# A nanobody against a bacterial cytochrome c

The target is a cytochrome c from a Gammaproteobacteria bacterium, a member of a family of heme proteins known for electron transfer. The sequence shown may be a single domain of it.

Target sequence: MIGRLLLCAIFVASAGCGQSELELGERIYLQGHGADARLDYRQGPPWLARAGQGCAVCHGREGQGRIVQAGTLTGAAPALTSDVLKARGYDKQSLRRAIADGLDPSGREFSYYMPRWILSDGEMRALQRYLETL

Starting nanobody: QVQLVETGGGLVQAGGSLRLSCAASGNSFSKYDMGWYRQAPGKQRELVAAITSEGRANYADSVQGRFTISRDNAKNAVYLQMNSLTPEDTAVYFCNASEDFGIFRKNAKTYWGQGTQVTVSS

Structure prediction before any mutation:
Amino acid sequence: MIGRLLLCAIFVASAGCGQSELELGERIYLQGHGADARLDYRQGPPWLARAGQGCAVCHGREGQGRIVQAGTLTGAAPALTSDVLKARGYDKQSLRRAIADGLDPSGREFSYYMPRWILSDGEMRALQRYLETL
Amino acid sequence: QVQLVETGGGLVQAGGSLRLSCAASGNSFSKYDMGWYRQAPGKQRELVAAITSEGRANYADSVQGRFTISRDNAKNAVYLQMNSLTPEDTAVYFCNASEDFGIFRKNAKTYWGQGTQVTVSS
Repeated sequence: MIGRLLLCAIFVASAGCGQSELELGERIYLQGHGADARLDYRQGPPWLARAGQGCAVCHGREGQGRIVQAGTLTGAAPALTSDVLKARGYDKQSLRRAIADGLDPSGREFSYYMPRWILSDGEMRALQRYLETL
Repeated sequence: QVQLVETGGGLVQAGGSLRLSCAASGNSFSKYDMGWYRQAPGKQRELVAAITSEGRANYADSVQGRFTISRDNAKNAVYLQMNSLTPEDTAVYFCNASEDFGIFRKNAKTYWGQGTQVTVSS
């Protein structure tokens, strides 16, 4: 409501919707932090509730995939690059179901170790926009 | 259903190399993610190298830079080249085919070989 905020909002609105969307998507991916607060999830390892814990903990900072250990289990978290997601049959709708509901494109369930994240529509859009850059 | 048979294990001196092979039979080999697990006495089985159906490889930190996984879908085969071996690499090595590597898909179909012993002496 100060003139500085209006000027920043005007400049951001003219050029920056994509920039702020990508910045939010990156923050969600790297840190698990949404627009206002840390993301919640309906299930998943409890240590993901700590600060700085996002998708990258398992999938890598560049979405390259990792062999991860979760308790006494080891497994491979897949890459999330655009070519891999396309090859595995993901589109925007099925990727939303994977992130929020833990379902692959054929409707089969992921394990407990892939969290079912609670995201607003804007946060989901931002995350998916960021994944397109990987 | 997929059957997996490992070969190439044996006794090797520290610093040496071995190449493990996994022959797959059955349908749809090219659709599975493939992996090499190992289990040392008294330890839990661990995934050390994985290669997706698309050919992307990932490694456990303990073998990164020393082990190389590869696949040949035309021959239905997966390989593990193991270099710079140390006694800590001594284990039974198992080939695995999976729709997902255990941790990320509930009730994923997985298939195991019988295992091949690798013993690294010093």

The site on the target comprises a largely uncharged stretch from Gln64 to Thr81, containing strands rich in glycine and alanine; a helical patch with Asp83, Val84 and Arg88; and a loop that includes Asp104, Arg108, Glu109, Phe110, Ser111 and Tyr113. Both chains are numbered sequentially, without an antibody numbering scheme.

All structures here are predicted, and every binding outcome is computed from them rather than measured. Each candidate is made from, and compared with, the best design so far, called the template. Substitutions always belong to the nanobody.

1. Asp100Gly, in CDR3, improves predicted binding. Neither aspartate nor glycine touches the target consistently, although the binder's Arg105 now rests against target Arg108. The contacts do not explain the gain; losing a charge or freeing the backbone may help the loop settle. Gly100 enters the template.

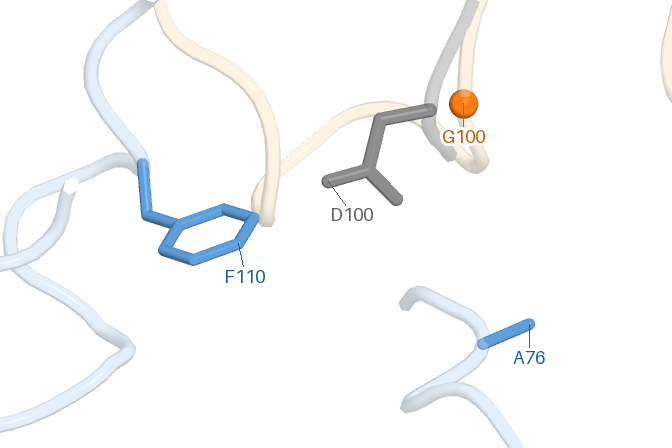
Asp100Gly is shown with target Ala76 and Phe110, with the old side chain gray, the new one orange and target residues blue, as in all close-ups. In every panel, a dashed line is a polar contact in that particular model; some don't hold up in repeat predictions, and the text doesn't count them.

2. With Glu54Asp + Asn58Gly, in CDR2, computed binding goes down sharply. In the template, Glu54 forms a salt bridge with target Arg88, and Asn58 hydrogen-bonds to the backbone of target Gln64 and Gly65. The candidate cannot be placed reliably on the target, so its contacts are unknown. Shortening the acid and deleting the amide could each remove an anchor, but their effects cannot be separated. The template is unchanged.

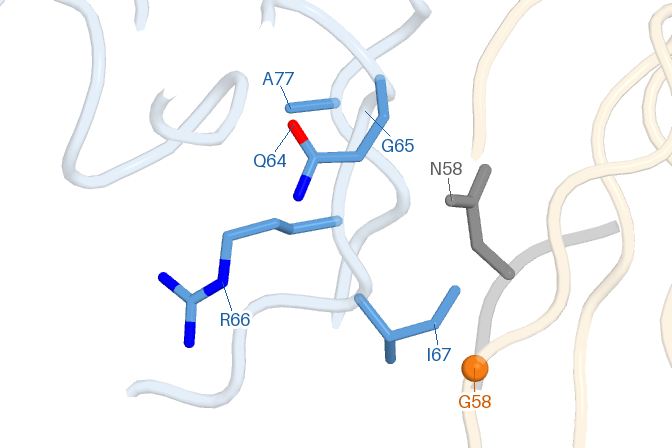
Asn58Gly is shown beside target Gln64, Gly65, Arg66, Ile67 and Ala77.

3. Arg105Tyr, in CDR3, leaves predicted binding essentially unchanged. Arginine forms a salt bridge with target Asp104 but lies near the like charges of target Arg88 and Arg108. Tyrosine hydrogen-bonds to Asp104 and lies against it, Arg108 and Phe110. Relief from repulsion and added ring contact plausibly offset the lost ion pair. The template keeps arginine.

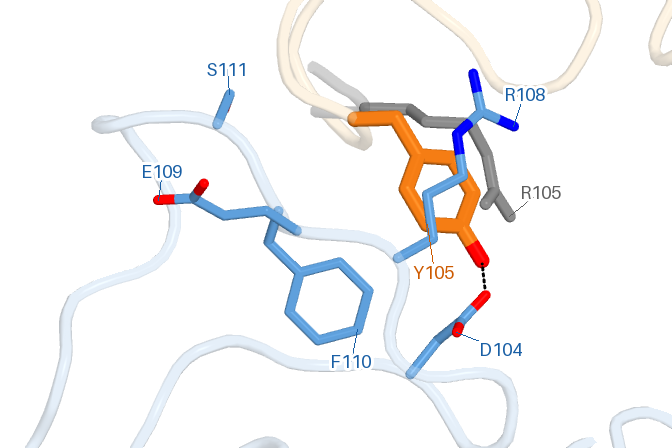
Arg105Tyr is shown with target Asp104, Arg108, Glu109, Phe110 and Ser111.

4. Phe101Leu, in CDR3, gives a poorer predicted binder. Phenylalanine only grazes target Ala76, whereas leucine meets target Pro78 and Phe110. Elsewhere, the binder's Asn58 loses its hydrogen bond to the backbone of target Gln64. New local contacts thus need not help the whole interface, perhaps because they shift the binder's seating. Phe101 stays.

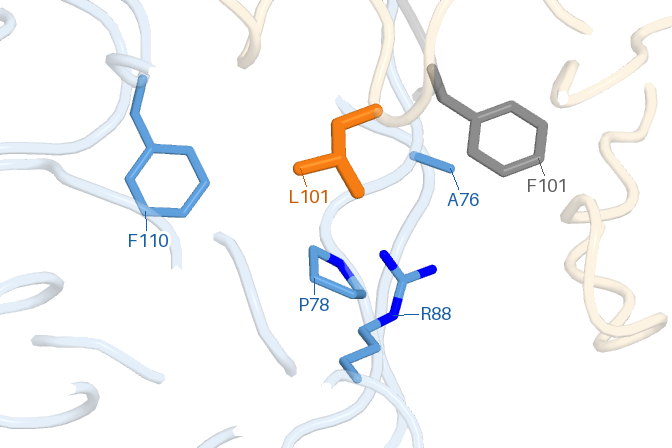
Phe101Leu is shown among target Ala76, Pro78, Arg88 and Phe110.

5. The predicted effect of Thr52Ser, in CDR2, is positive. Both residues make only marginal contact with target Arg88, but the binder's Glu54 now packs against that arginine. Removing a methyl group may give the neighboring side chains room to close around it. Ser52 is carried forward.

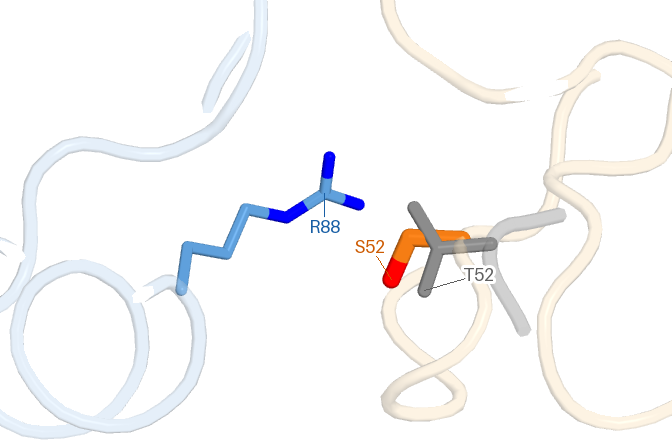
Thr52Ser is shown near target Arg88.

6. Asp33Glu, in CDR1, is predicted to be tolerated, with no clear gain or loss. Either acid forms a salt bridge with target Arg88, so the extra methylene appears to add little in this setting. The template retains aspartate.

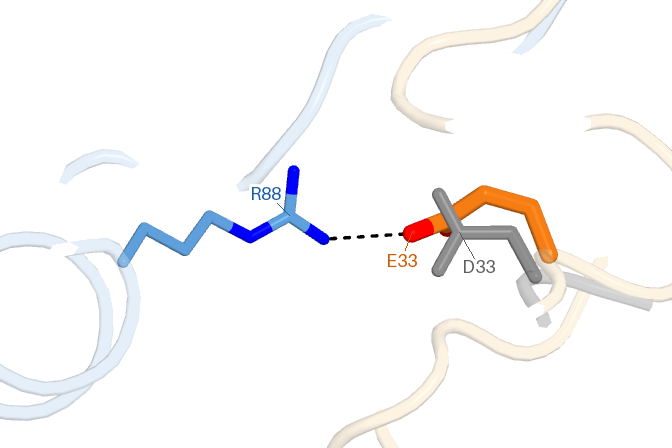
Asp33Glu is shown with target Arg88.

7. Computed binding goes up with Glu99Asp + Ile103Met + Arg105Tyr, all in CDR3. Where Glu99 only brushes target Arg108, Asp99 makes both a salt bridge and a backbone hydrogen bond with it. Met103 keeps isoleucine's contacts with target Leu73, Thr74, Gly75 and Ser111 and also reaches Val68 and Tyr113, as suits a flexible nonpolar chain. Tyr105 makes the same contacts as in candidate 3, while the binder's Phe101 leaves target Phe110.

Tyrosine alone was neutral in an earlier template, which hints at a role for the other changes, but neither is isolated. All three join the template.

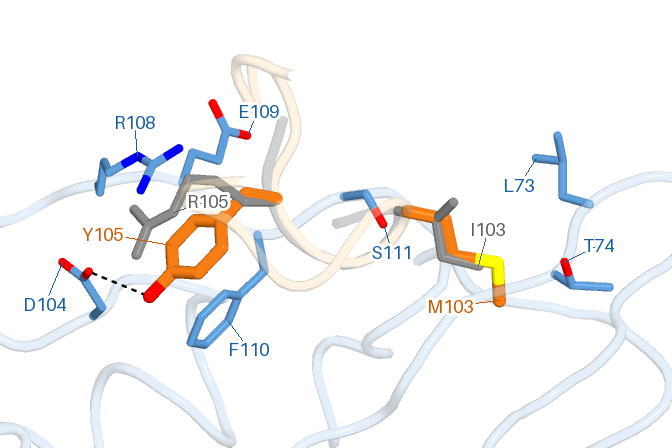
Ile103Met and Arg105Tyr are shown with target Leu73, Thr74, Asp104 and Arg108 to Ser111.

8. Ser53Thr + Asp99Ser, in CDR2 and CDR3, reduces predicted binding. Ser53 hydrogen-bonds to target Arg88, which threonine scarcely reaches. Ser99 keeps the backbone hydrogen bond with target Arg108 but has no charge for the salt bridge. Either polar loss could matter, and a new contact between the binder's Phe101 and target Ala76 evidently does not compensate. Neither substitution is kept.

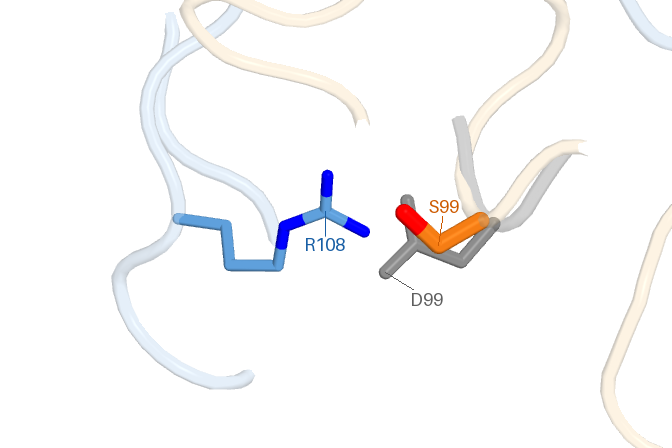
Asp99Ser is shown beside target Arg108.

9. Asn58Phe + Asp99Tyr + Lys106Met, spanning CDR2 and CDR3, is predicted to be severely damaging. Phe58 lies along target Gly65 to Ile67 but cannot make asparagine's hydrogen bond to the backbone. Tyr99 merely rests on target Arg108. Met106 preserves the main-chain hydrogen bond with target Glu109 but gives up lysine's salt bridge. The binder's Ser53 and Phe101 also lose their contacts with target Arg88. Packing seems a poor exchange for this set of polar interactions, and the template stands.

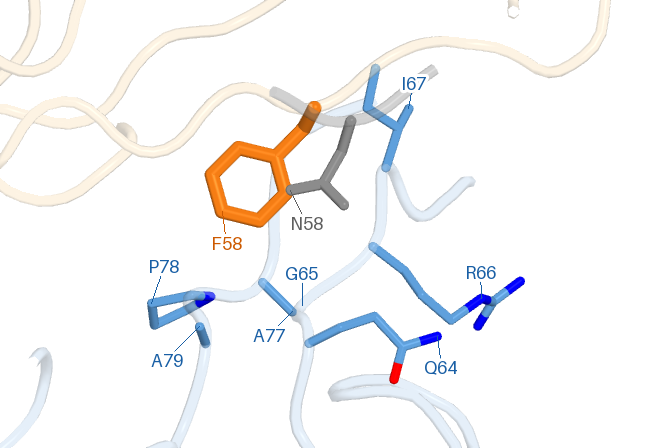
Asn58Phe is shown with target Gln64 to Ile67 and Ala77 to Ala79.

10. Asp33Glu + Gly102Ile, in CDR1 and CDR3, yields a better predicted binder. Position 33 keeps its salt bridge with target Arg88. Gly102 has no lasting contact, whereas isoleucine lightly touches target Thr74, Gly75 and Ala76. Since Asp33Glu was neutral earlier, isoleucine is the likelier contributor, perhaps by covering the strand or stiffening the loop, although the template has changed in between. Both are adopted.

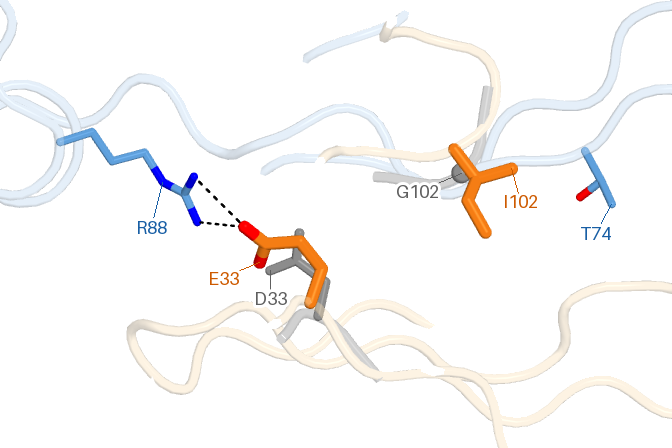
Asp33Glu and Gly102Ile are shown with target Thr74 and Arg88.

11. For Asn58Leu + Asp99Phe + Phe104Val, in CDR2 and CDR3, the predicted effect is strongly negative. Leu58 touches target Gly65 and Ile67 without hydrogen bonding, and Phe99 loses both polar links to target Arg108. The binder's Phe104 spreads over target Val68, Gly75, Ala76, Ala77 and Tyr113; valine packs only against Phe110, though the main-chain bond to Ser111 survives. A small side chain probably cannot cover that surface, but the three losses are confounded. The template is retained.

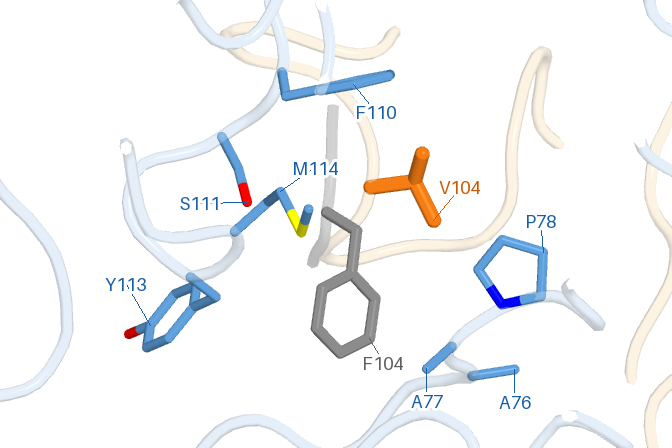
Phe104Val is shown among target Ala76 to Pro78, Phe110, Ser111, Tyr113 and Met114.

12. Glu33Asp + Tyr105Phe, in CDR1 and CDR3, greatly reduces predicted binding. Asp33 now falls short of a salt bridge with target Arg88, and the binder's Ser53 and Phe101 lose hold of that residue too. Phe105 packs as tyrosine does but lacks the hydroxyl that bonds to target Asp104. Aspartate served in earlier templates, so the cause may be the missing hydroxyl, a new need for glutamate's reach, or both. Glu33 and Tyr105 remain.

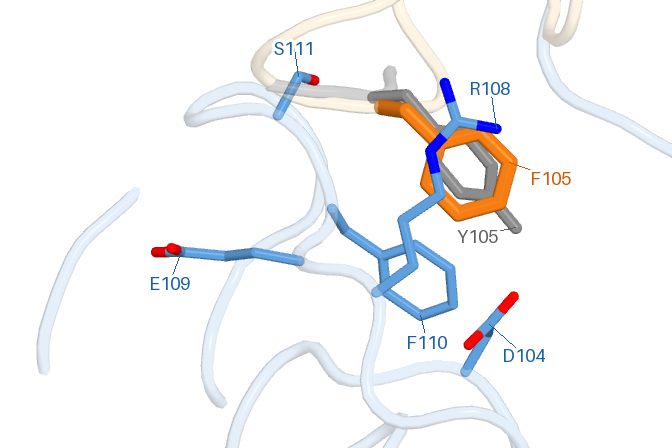
Tyr105Phe is shown with target Asp104, Arg108, Glu109, Phe110 and Ser111.

13. Asn58Leu + Asp99Glu + Phe104Leu, in CDR2 and CDR3, makes a much poorer predicted binder. Leu58 again forfeits the hydrogen bonds to the target backbone. Glu99 keeps the salt bridge with target Arg108 but not the backbone hydrogen bond. Leu104 meets target Pro78 and Phe110 instead of the surface that phenylalanine covers. Keeping a charge at 99 and a larger aliphatic group at 104 therefore does not rescue the pattern of candidate 11. None of these is carried forward.

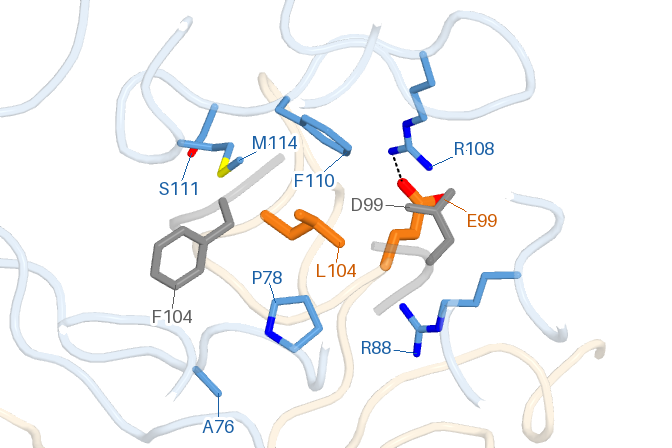
Phe104Leu and Asp99Glu are shown with target Ala76, Pro78, Arg88, Arg108, Phe110, Ser111 and Met114.

14. With Ile102Ser, in CDR3, computed binding goes down. Serine loses isoleucine's light contact with target Thr74 to Ala76. The binder's Met103 and Phe104 also slip off target Thr74 and Gly75, respectively, and Ser53 loses its bond to target Arg88, although Arg56 and Phe101 gain contacts. This single substitution suggests that isoleucine helps position its neighbors. Ile102 stays.

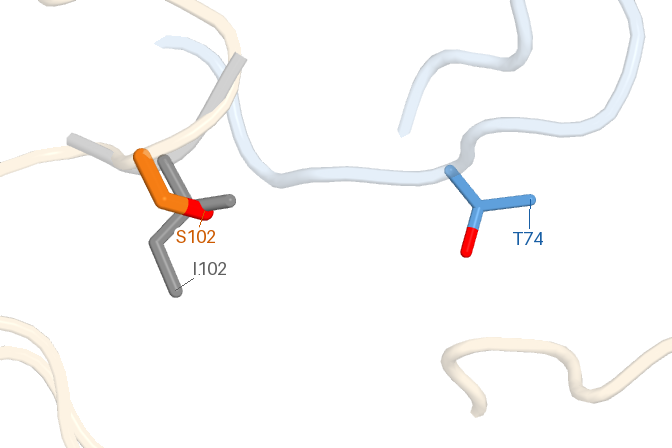
Ile102Ser is shown near target Thr74.

15. Predicted binding is much reduced by Asn58Gln + Met103Phe, in CDR2 and CDR3. The longer amide bonds to the backbone of target Ala77 instead of Gln64 and Gly65. Phe103 trades target Leu73 and Thr74 for Val68 and Ala70, and the binder's Phe104 loses contact with target Gly75. A misplaced amide or a rigid ring could each disturb the fit. The template is unchanged.

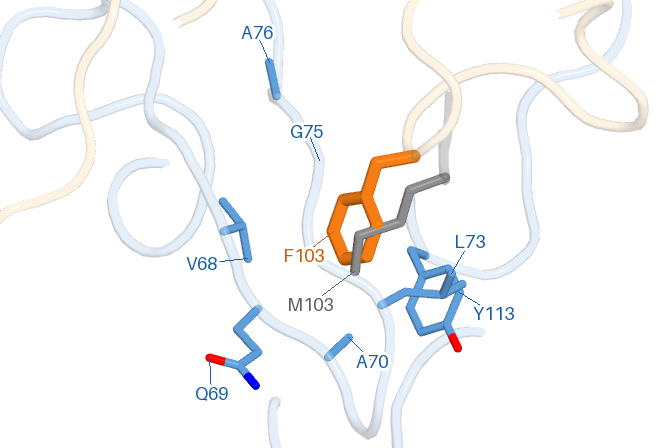
Met103Phe is shown among target Val68 to Ala70, Leu73, Gly75, Ala76 and Tyr113.

The best design overall is candidate 10, which carries Asp33Glu + Thr52Ser + Glu99Asp + Asp100Gly + Gly102Ile + Ile103Met + Arg105Tyr. Its interface is modelled with confidence, and its predicted binding is far better than that of the starting nanobody.

Final nanobody: QVQLVETGGGLVQAGGSLRLSCAASGNSFSKYEMGWYRQAPGKQRELVAAISSEGRANYADSVQGRFTISRDNAKNAVYLQMNSLTPEDTAVYFCNASDGFIMFYKNAKTYWGQGTQVTVSS

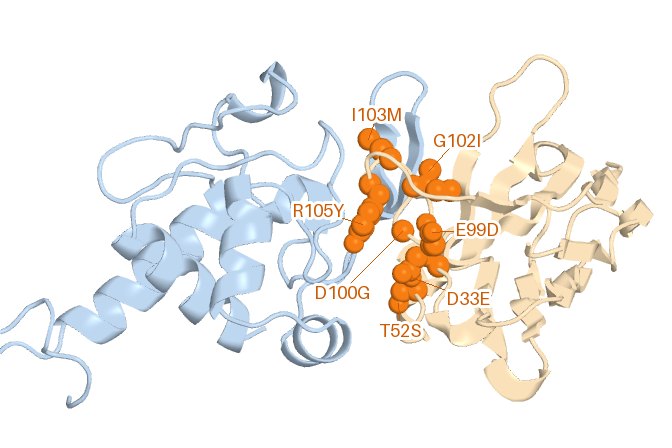
The final complex is shown with the target pale blue, the binder pale orange and the side chains that differ from the start as orange spheres.

## What the predictions favor

The predictions favor complementary polar partners for the target's charges. Target Arg88 takes acids at binder positions 33 and 54 and a hydrogen bond from Ser53, with the small Ser52 nearby. Target Arg108 pairs with Asp99, Glu109 with Lys106, and Asp104 with the hydroxyl of Tyr105.

Over the target's strands and Tyr113, they favor nonpolar side chains of particular shapes: branched Ile102, flexible Met103 and aromatic Phe104, alongside framework Leu47. Phenylalanine is preferred to leucine at binder position 101, and glycine to aspartate at 100. The short amide of Asn58 suits the backbone of target Gln64 and Gly65.

Changes to avoid are replacing Asn58, removing the charge at 99, shrinking Phe104, dropping the hydroxyl at 105 and putting serine at 102. Every candidate with such a change is a poorer predicted binder, although, apart from Ile102Ser, these warnings rest on combined substitutions.